Binding a loop-rich surface of a rhodanese-like protein

This site on a rhodanese-like domain-containing protein from the Terrabacteria group mixes two kinds of chemistry. Valines, leucines and tryptophans lie among charged side chains and exposed loop backbone, so a binder has to cover nonpolar surface without stranding polar groups away from water. The structures here are computed, and each verdict comes from a prediction about the interface, with no affinity measured.

Target sequence: MNRLDYFKARLEANMSPMEYRKAKKEHPENYVLVDVRVGPVTVRKEVLEGATVIPLNELQDRMSELPKEKTIVLYCWDTWCTLASKAAVLLLENGFDAKELYGGLAAWKTLDFPTLGLSEEASSSNGDSGVDCEC

Starting binder, 65 residues: GPPPLDDDELEQLFMANVHQFADKDEEGKREFRRNNREYLEEMREANEEFFEEQGWGEEFEELLN

Folding the sequences together gives this model.
């Protein structure tokens, strides 16, 4: 891969927090935000508003909870955390459409975008954007 | 229960703890240790070989002491 191809791919594979929030506001039916950070709630503490929590070590077993018709946007702590990229690889290999939220929790907080408190009960359930499953 | 963490997941979790701790004042460090001691001791004991191979013994001591 040459440098031009890399930067084109990087732009396509990522969304900035601002890009994500605009896209989600305009087309809420198109995106699911997923927190893949691992560790106890006492370390993770908070989650991006609207995120579903699926730690990377659980993702293989739980990816069936995610919709294949939407773009799955994944995040971790910061640019130094590779877990969101690994999650994206896993999901793309399994037929999902996936992108990384660039800069993770750190960039989101730097921009003063909202977070919610994380509890042990919430860590195993969805922060779900698509609660309206009607049958 | 959830699957155990692999080496990269352990590294990322450990780094999250190191970064959070480093930015705290003394009062914040005491609170961090109070809140996370049991979990950190369990993580070190369950993954002793990994943390020995990485050479992170001093970093663990700082988080706990």
């Amino acid at each position: 891969m040459n440098r031009l191809d890399y930067f084109k791919a990087r732009l396509e594979a990522n969304m900035s927090p601002m890009e994500y929030r605009k896209a989600k506001k305009e087309h809420p039916e198109n995106y699911v935000l997923v927190d893949v950070r691992v560790g106890p709630v006492t370390v993770r503490k908070e989650v991006l508003e609207g995120a579903t929590v699926i730690p990377l070590n659980e993702l293989q077993d739980r990816m069936s909870e995610l919709p294949k018709e939407k773009t799955i946007v994944l995040y971790c702590w910061d640019t130094w955390c590779t877990l969101a990229s690994k999650a994206a690889v896993l999901l793309l290999e399994n037929g999902f459409d996936a992108k990384e939220l660039y800069g993770g929790l750190a960039a989101w907080k730097t921009l003063d975008f909202p977070t919610l408190g994380l509890s042990e009960e919430a860590s195993s359930s969805n922060g779900d954007s698509g609660v309206d499953c009607e049958c | 229960g959830p699957p155990p963490l692999d080496d990269d997941e352990l590294e990322q979790l450990f780094m999250a703890n190191v970064h959070q701790f480093a930015d705290k004042d003394e009062e914040g460090k005491r609170e961090f240790r109070r809140n996370n001691r049991e979990y950190l001791e369990e993580m070190r004991e369950a993954n002793e070989e990994f943390f020995e191979e990485q050479g992170w013994g001093e970093e663990f001591e700082e988080l706990l002491n």

The binder meets the target mainly through its first helix, helped by the loop before it and a short stretch of the second helix. Each variant is made from, and compared with, the incumbent, meaning the best design up to that point.

The first variant, L13->A + A16->Q, changes two residues in the first helix: L13 rests against target V38 and G39, and A16 against target W77. By the model, it is less likely to bind than the start. No reliable pose emerges. Alanine may leave the valine uncovered, or glutamine may crowd the tryptophan, but the two effects cannot be separated.

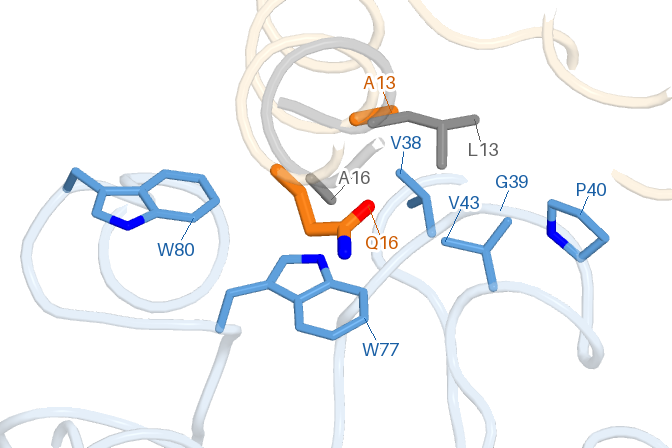
L13->A + A16->Q near target V38, G39 and W77, with old side chains in gray, new ones in orange and target residues in blue. These views use one predicted model apiece and draw its polar contacts as dashes; only those that persist from model to model count as bonds in the text.

H19->D puts an acid in place of a histidine that only grazes target W80. Predicted binding becomes less likely, and the start remains the incumbent. The model cannot place this variant with confidence, and so faint an original contact does little to explain why.

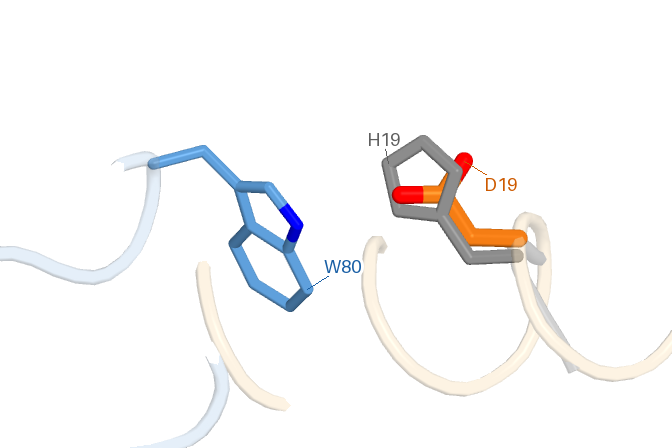
H19->D beside target W80, with the variant superimposed on the incumbent's pose.

H19->D + N35->E combines that mutation with one in the second helix, where N35 brushes target T42. The model rates this pair more likely to bind, and it becomes the incumbent. D19 has no consistent partner and E35 still only brushes T42, while binder D6 gains a salt bridge to target K86. Since H19->D alone does harm, N35->E accounts for the difference in this background, though its own contacts do not show how.

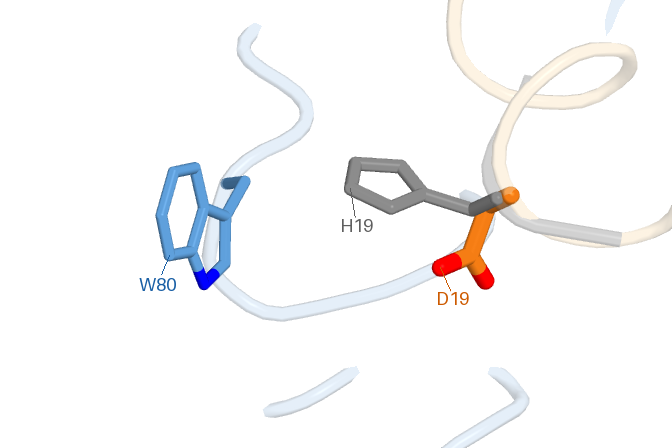
The H19->D mutation of this pair, next to target W80.

L13->R replaces the leucine that now lies against target V38, G39 and V43. The variant is far less likely to bind in the model and is set aside. Its pose is uncertain, but a long, charged side chain is plausibly a poor match for a patch suited to compact hydrocarbon.

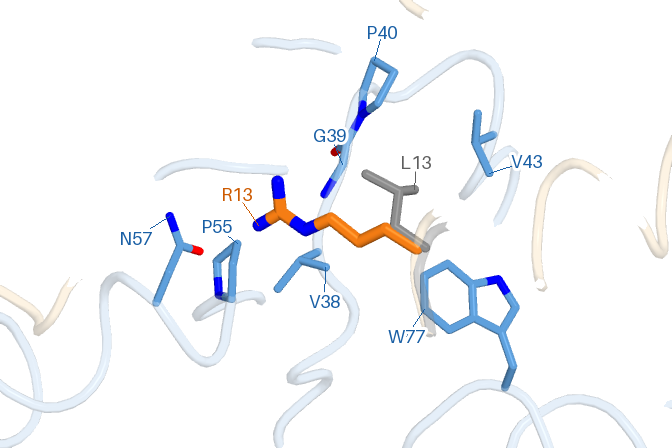
L13->R overlaid on the incumbent's pose, among target V38, G39, P40, V43 and W77.

L13->H + Q20->F alters the same leucine along with binder Q20, which hydrogen-bonds to the backbone of target V43 and contacts V43 and K45. Binding is predicted to be much less likely. There is no dependable structure to inspect. Histidine brings polarity to the valine patch and phenylalanine cannot make the glutamine's hydrogen bond, so either could be responsible.

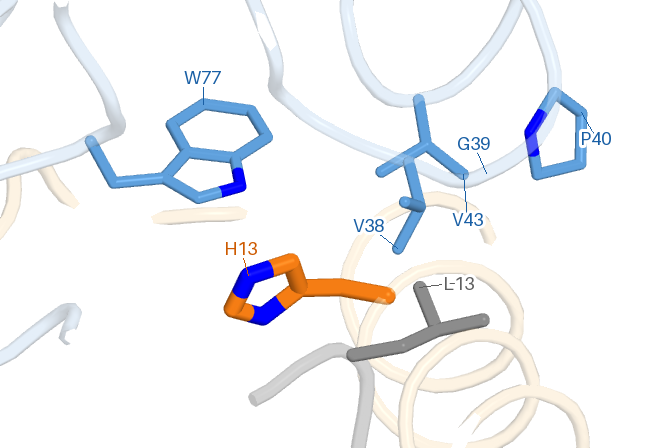
L13->H with target V38, G39, P40, V43 and W77.

In P2->A + E9->Y, the original proline touches target E58, while the glutamate sits among target V38, L56, N57 and L83 and hydrogen-bonds to the N57 backbone. The model finds this variant far less likely to bind and settles on no clear pose. A rigid tyrosine ring may be too bulky for that cluster, although losing the proline could also loosen the binder's leading loop.

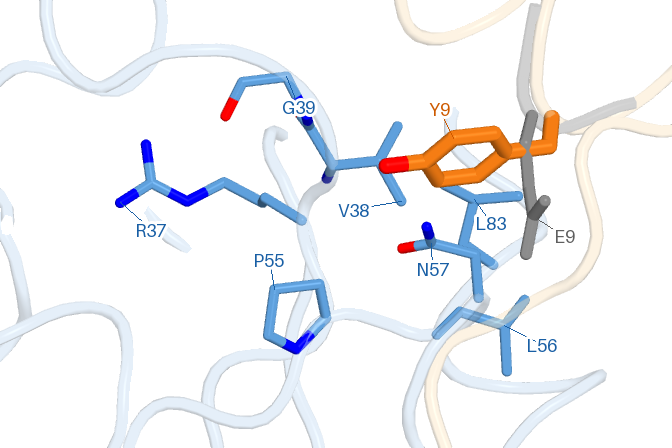
E9->Y placed on the incumbent's pose, near target V38, L56, N57 and L83.

E35->Q removes the charge from a binder residue that scarcely reaches target T42, while nearly preserving its shape. The computed likelihood of binding falls sharply, and no trustworthy pose remains. Both asparagine and glutamine fare worse than glutamate here, which suggests that the charge matters, but no contact accounts for it.

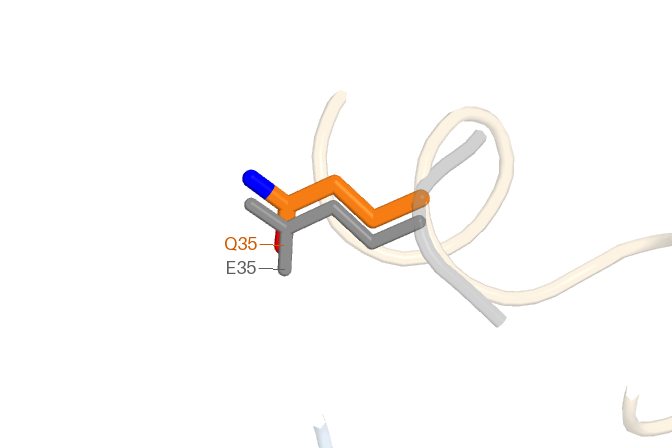
E35->Q, with no target residue near enough to be drawn.

E9->M exchanges the glutamate that contacts target V38, L56, N57 and L83, and bonds to the N57 backbone, for a nonpolar chain of similar length. This variant is more likely to bind, by the model, and takes over as incumbent. Methionine keeps the same neighbors without the hydrogen bond, and the bridge from binder D6 to target K86 also disappears. Burying a carboxylate among valine and leucines probably costs more than the hydrogen bond repays, and flexible methionine may fit where tyrosine cannot.

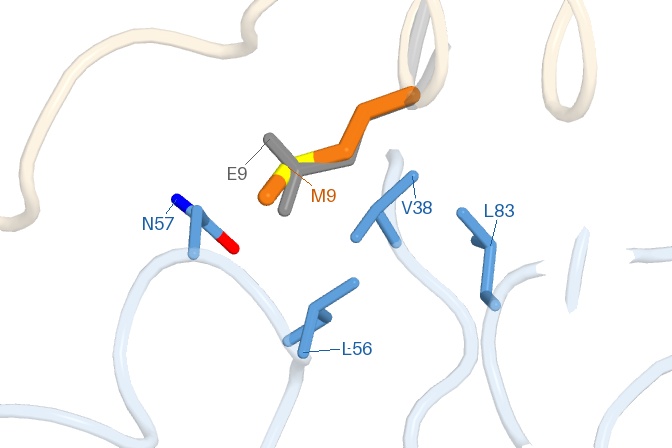
E9->M among target V38, L56, N57 and L83.

N17->F + F32->Y changes an asparagine resting on target V43 and a second-helix phenylalanine with no lasting target contact. The prediction is that binding becomes more likely, so both mutations are carried forward. F17 covers target P40 as well as V43, and Y32 just reaches V43 and K45. Elsewhere in the binder, Q12 gains a hydrogen bond to the backbone of target T82, and Q20 settles against V43 as L13 leaves it. An aromatic ring over proline and valine is an appealing explanation, but neither mutation is tested alone.

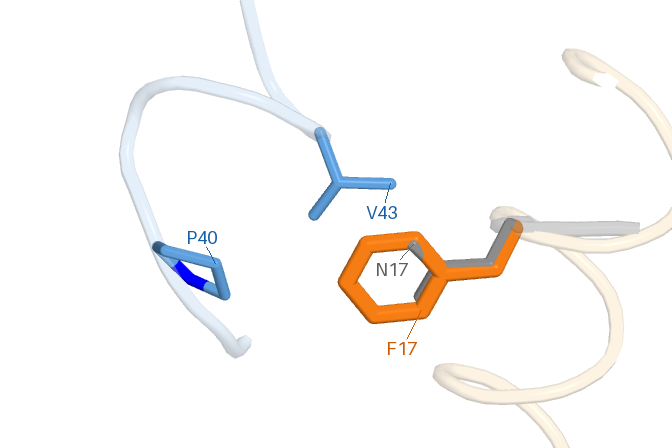
N17->F beside target P40 and V43.

M9->E + N36->H returns glutamate to the cluster of target V38, L56, N57 and L83, and replaces an asparagine that hydrogen-bonds to target T42. The modelled chance of binding is essentially unchanged, and the incumbent stays. E9 regains the N57 backbone bond but does not contact L83, while H36 both bonds to T42 and leans on it. Binder F17, Q20 and E35 lose their packing against P40, V43 and T42, respectively. The histidine may be offsetting a cost of the glutamate.

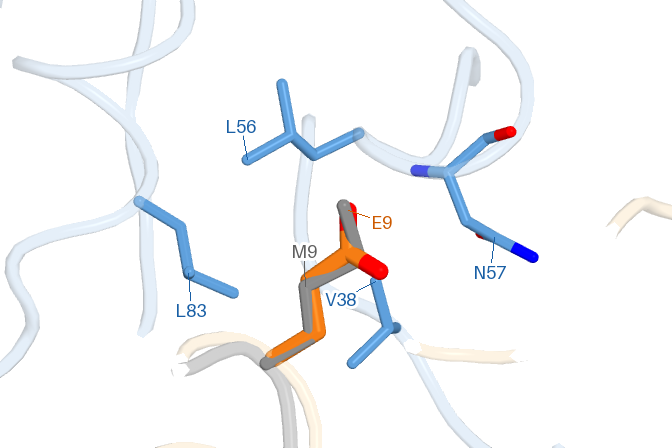
M9->E with target V38, L56, N57 and L83.

M15->R puts a positive charge where methionine lies against target W80. By the model, the result is less likely to bind. Arginine keeps the W80 contact and forms a salt bridge with target D78, and binder D19 no longer sits close to that acid. However, binder Q12 loses its bond to the target T82 backbone and L13 leaves target W77. The more attractive charge arrangement seems to come at the expense of how the helix sits.

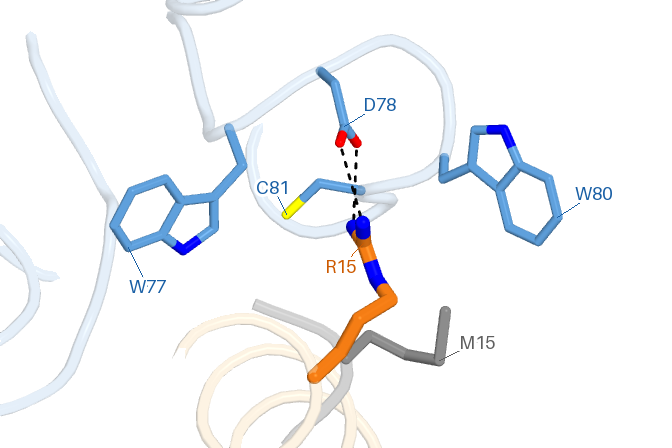
M15->R near target W77, D78, W80 and C81.

M9->E + A16->Q replaces the methionine nestled among target V38, L56, N57 and L83, together with the alanine facing target W77. This combination is far less likely to bind, according to the model. E9 keeps those neighbors and bonds to the N57 backbone, and Q16 reaches target V43 as well as W77, but binder L13 and M15 come off W77 and W80. A larger residue at 16 may prop the helix away from the tryptophans, adding to the cost of burying an acid.

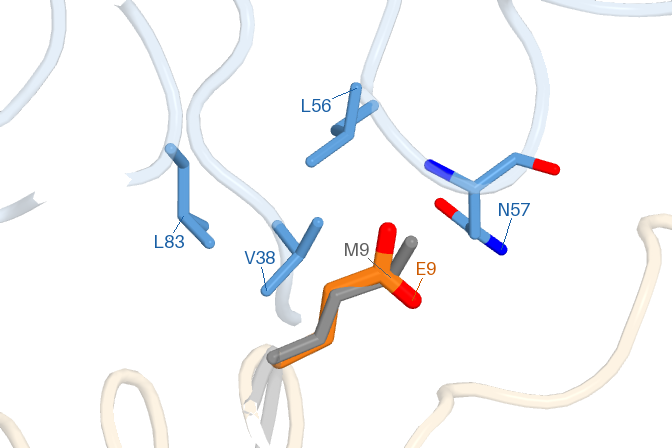
The M9->E mutation of this pair, surrounded by target V38, L56, N57 and L83.

D8->E + F17->G lengthens the acid that forms a salt bridge with target K86 and removes the ring covering target P40 and V43. The model makes binding much less likely. E8 retains the bridge and adds a hydrogen bond to target T82, whereas G17 holds no stable contact. Binder L13 picks up P40 and V43, and E35 slips off target T42. Losing the ring, together with glycine's tendency to weaken helices, is the likelier cause, though D8->E may contribute.

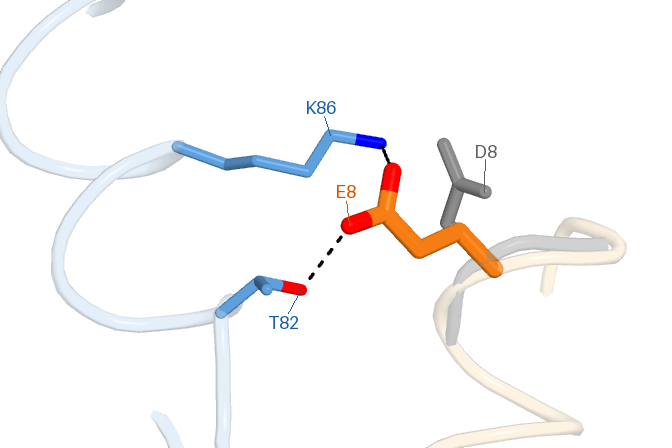
D8->E beside target T82 and K86.

L5->I + Q12->Y changes a loop leucine touching target V38 and N57, and a glutamine that lies against target C81 and L83 while bonding to the T82 backbone. The variant comes out less likely to bind in the prediction. I5 keeps the same partners. Y12 spreads across target W80, C81, T82 and L83 and hydrogen-bonds to T82, in place of the glutamine's backbone bond. That bond may be worth more than broader contact, or the branched isoleucine may suit the loop less well.

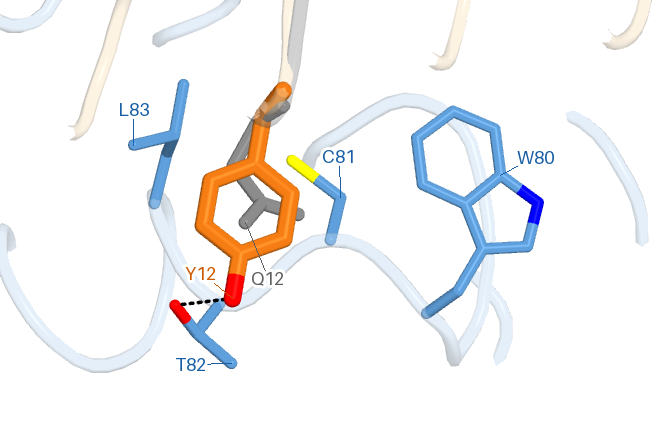
Q12->Y with target W80, C81, T82 and L83.

Q12->L + D19->F replaces the same backbone-bonding glutamine, plus an aspartate that now rests on target W80 close to the like charge of target D78. Here the model favors the incumbent, judging the variant less likely to bind. L12 contacts W80, T82 and L83 with no hydrogen bond, and F19 stays on W80 without the repulsion. Both replacements of Q12 give up its backbone bond, a plausible shared cause, although each comes with a second mutation.

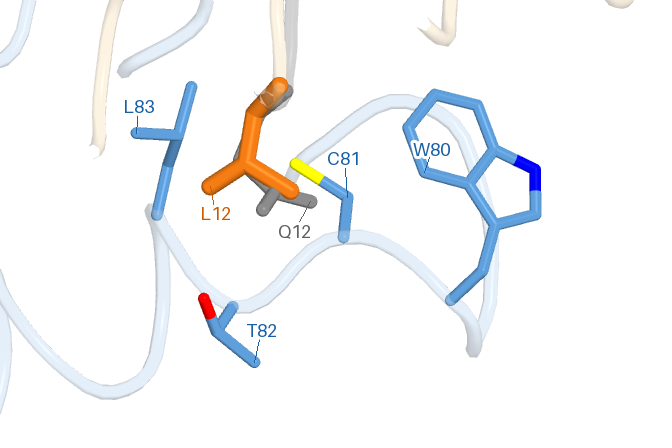
Q12->L with target W80, C81, T82 and L83.

A16->G + Q20->E removes the methyl group against target W77 and puts an acid in place of the glutamine bonded to the target V43 backbone. Computed binding is less likely. G16 only skims target W77 and W80. E20 leaves V43 for a salt bridge with target R37, bonding to and resting on W77 but also approaching the negative target E46. Binder Y32 takes up a bond to the V43 backbone, Y32 and L13 pack against V43, and F17 loses target P40. The new polar contacts apparently do not make up for the disturbed fit.

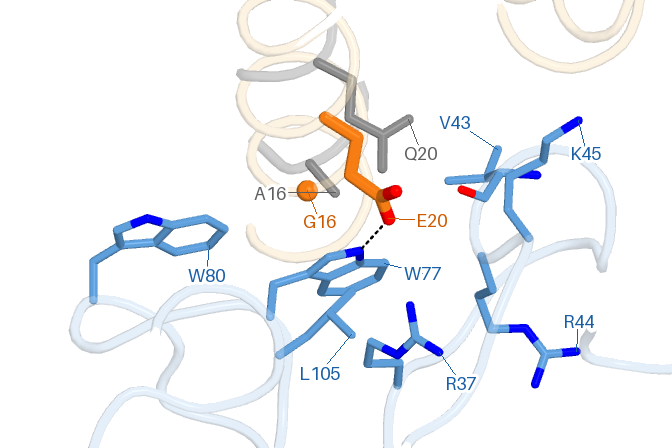
A16->G + Q20->E near target R37, V43, K45, W77 and W80.

A16->Q + Q54->N enlarges the alanine on target W77 and shortens a second-helix residue with no regular target partner. The model considers this variant less likely to bind. Q16 touches target V43 and W77, and N54 stays out of the interface. Binder Q12 loses its bond to the target T82 backbone and M15 leaves target W80, again suggesting crowding at position 16.

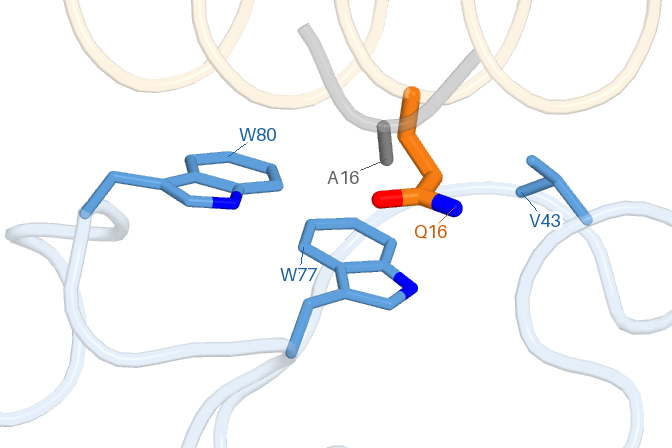
A16->Q beside target V43, W77 and W80.

A16->Q + E35->D pairs that change opposite target W77 with a shortening of the glutamate that now rests against target T42. Binding is less likely than for the incumbent, by the model. Q16 stays on W77, D35 hardly reaches T42, and the Q12 backbone bond and the M15 contact with target W80 are again lost. The same losses with a different partner mutation point toward Q16, although it is never tested alone.

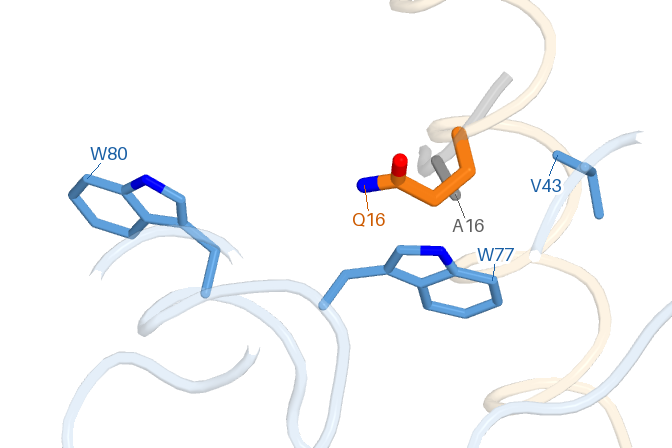
The A16->Q mutation of this pair, with target V43, W77 and W80.

The best design overall is the incumbent established by N17->F + F32->Y, which differs from the start by E9->M + N17->F + H19->D + F32->Y + N35->E. By the model it is far more likely to bind than the start, and its interface is predicted with confidence.

Final binder sequence: GPPPLDDDMLEQLFMAFVDQFADKDEEGKREYRRENREYLEEMREANEEFFEEQGWGEEFEELLN

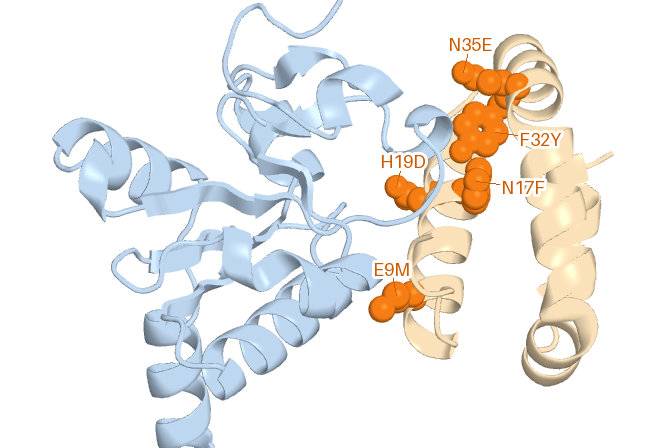
The whole final complex, with the target in pale blue, the binder in pale orange and side chains that differ from the start as orange spheres.

For this target, the predictions favor a helix with a closely fitted nonpolar face. Binder position 9 prefers flexible methionine among target V38, L56 and L83. Position 13 suits leucine against target V38, G39 and W77, and position 15 suits methionine on target W80. Alanine appears to be the appropriate size at 16, since every variant with glutamine or glycine there ranks lower. Phenylalanine at 17 covers target P40 and V43, although it shares its credit with tyrosine at 32.

Around that face, the favored design keeps specific polar contacts. Binder Q12 and Q20 bond to the target backbone at T82 and V43, D8 pairs with target K86, N36 bonds to target T42, and the backbone of P3 bonds to target N57. Glutamate is strongly preferred to glutamine at 35, for reasons the contacts leave open, while D19 is carried along without evidence that it helps. The predictions argue against charged or polar residues at 13 and, more tentatively, against a bulky ring at 9 or glycine at 17. They also discourage trading the glutamines' backbone bonds for an extra salt bridge or a wider contact, since each variant making that trade is modelled as less likely to bind.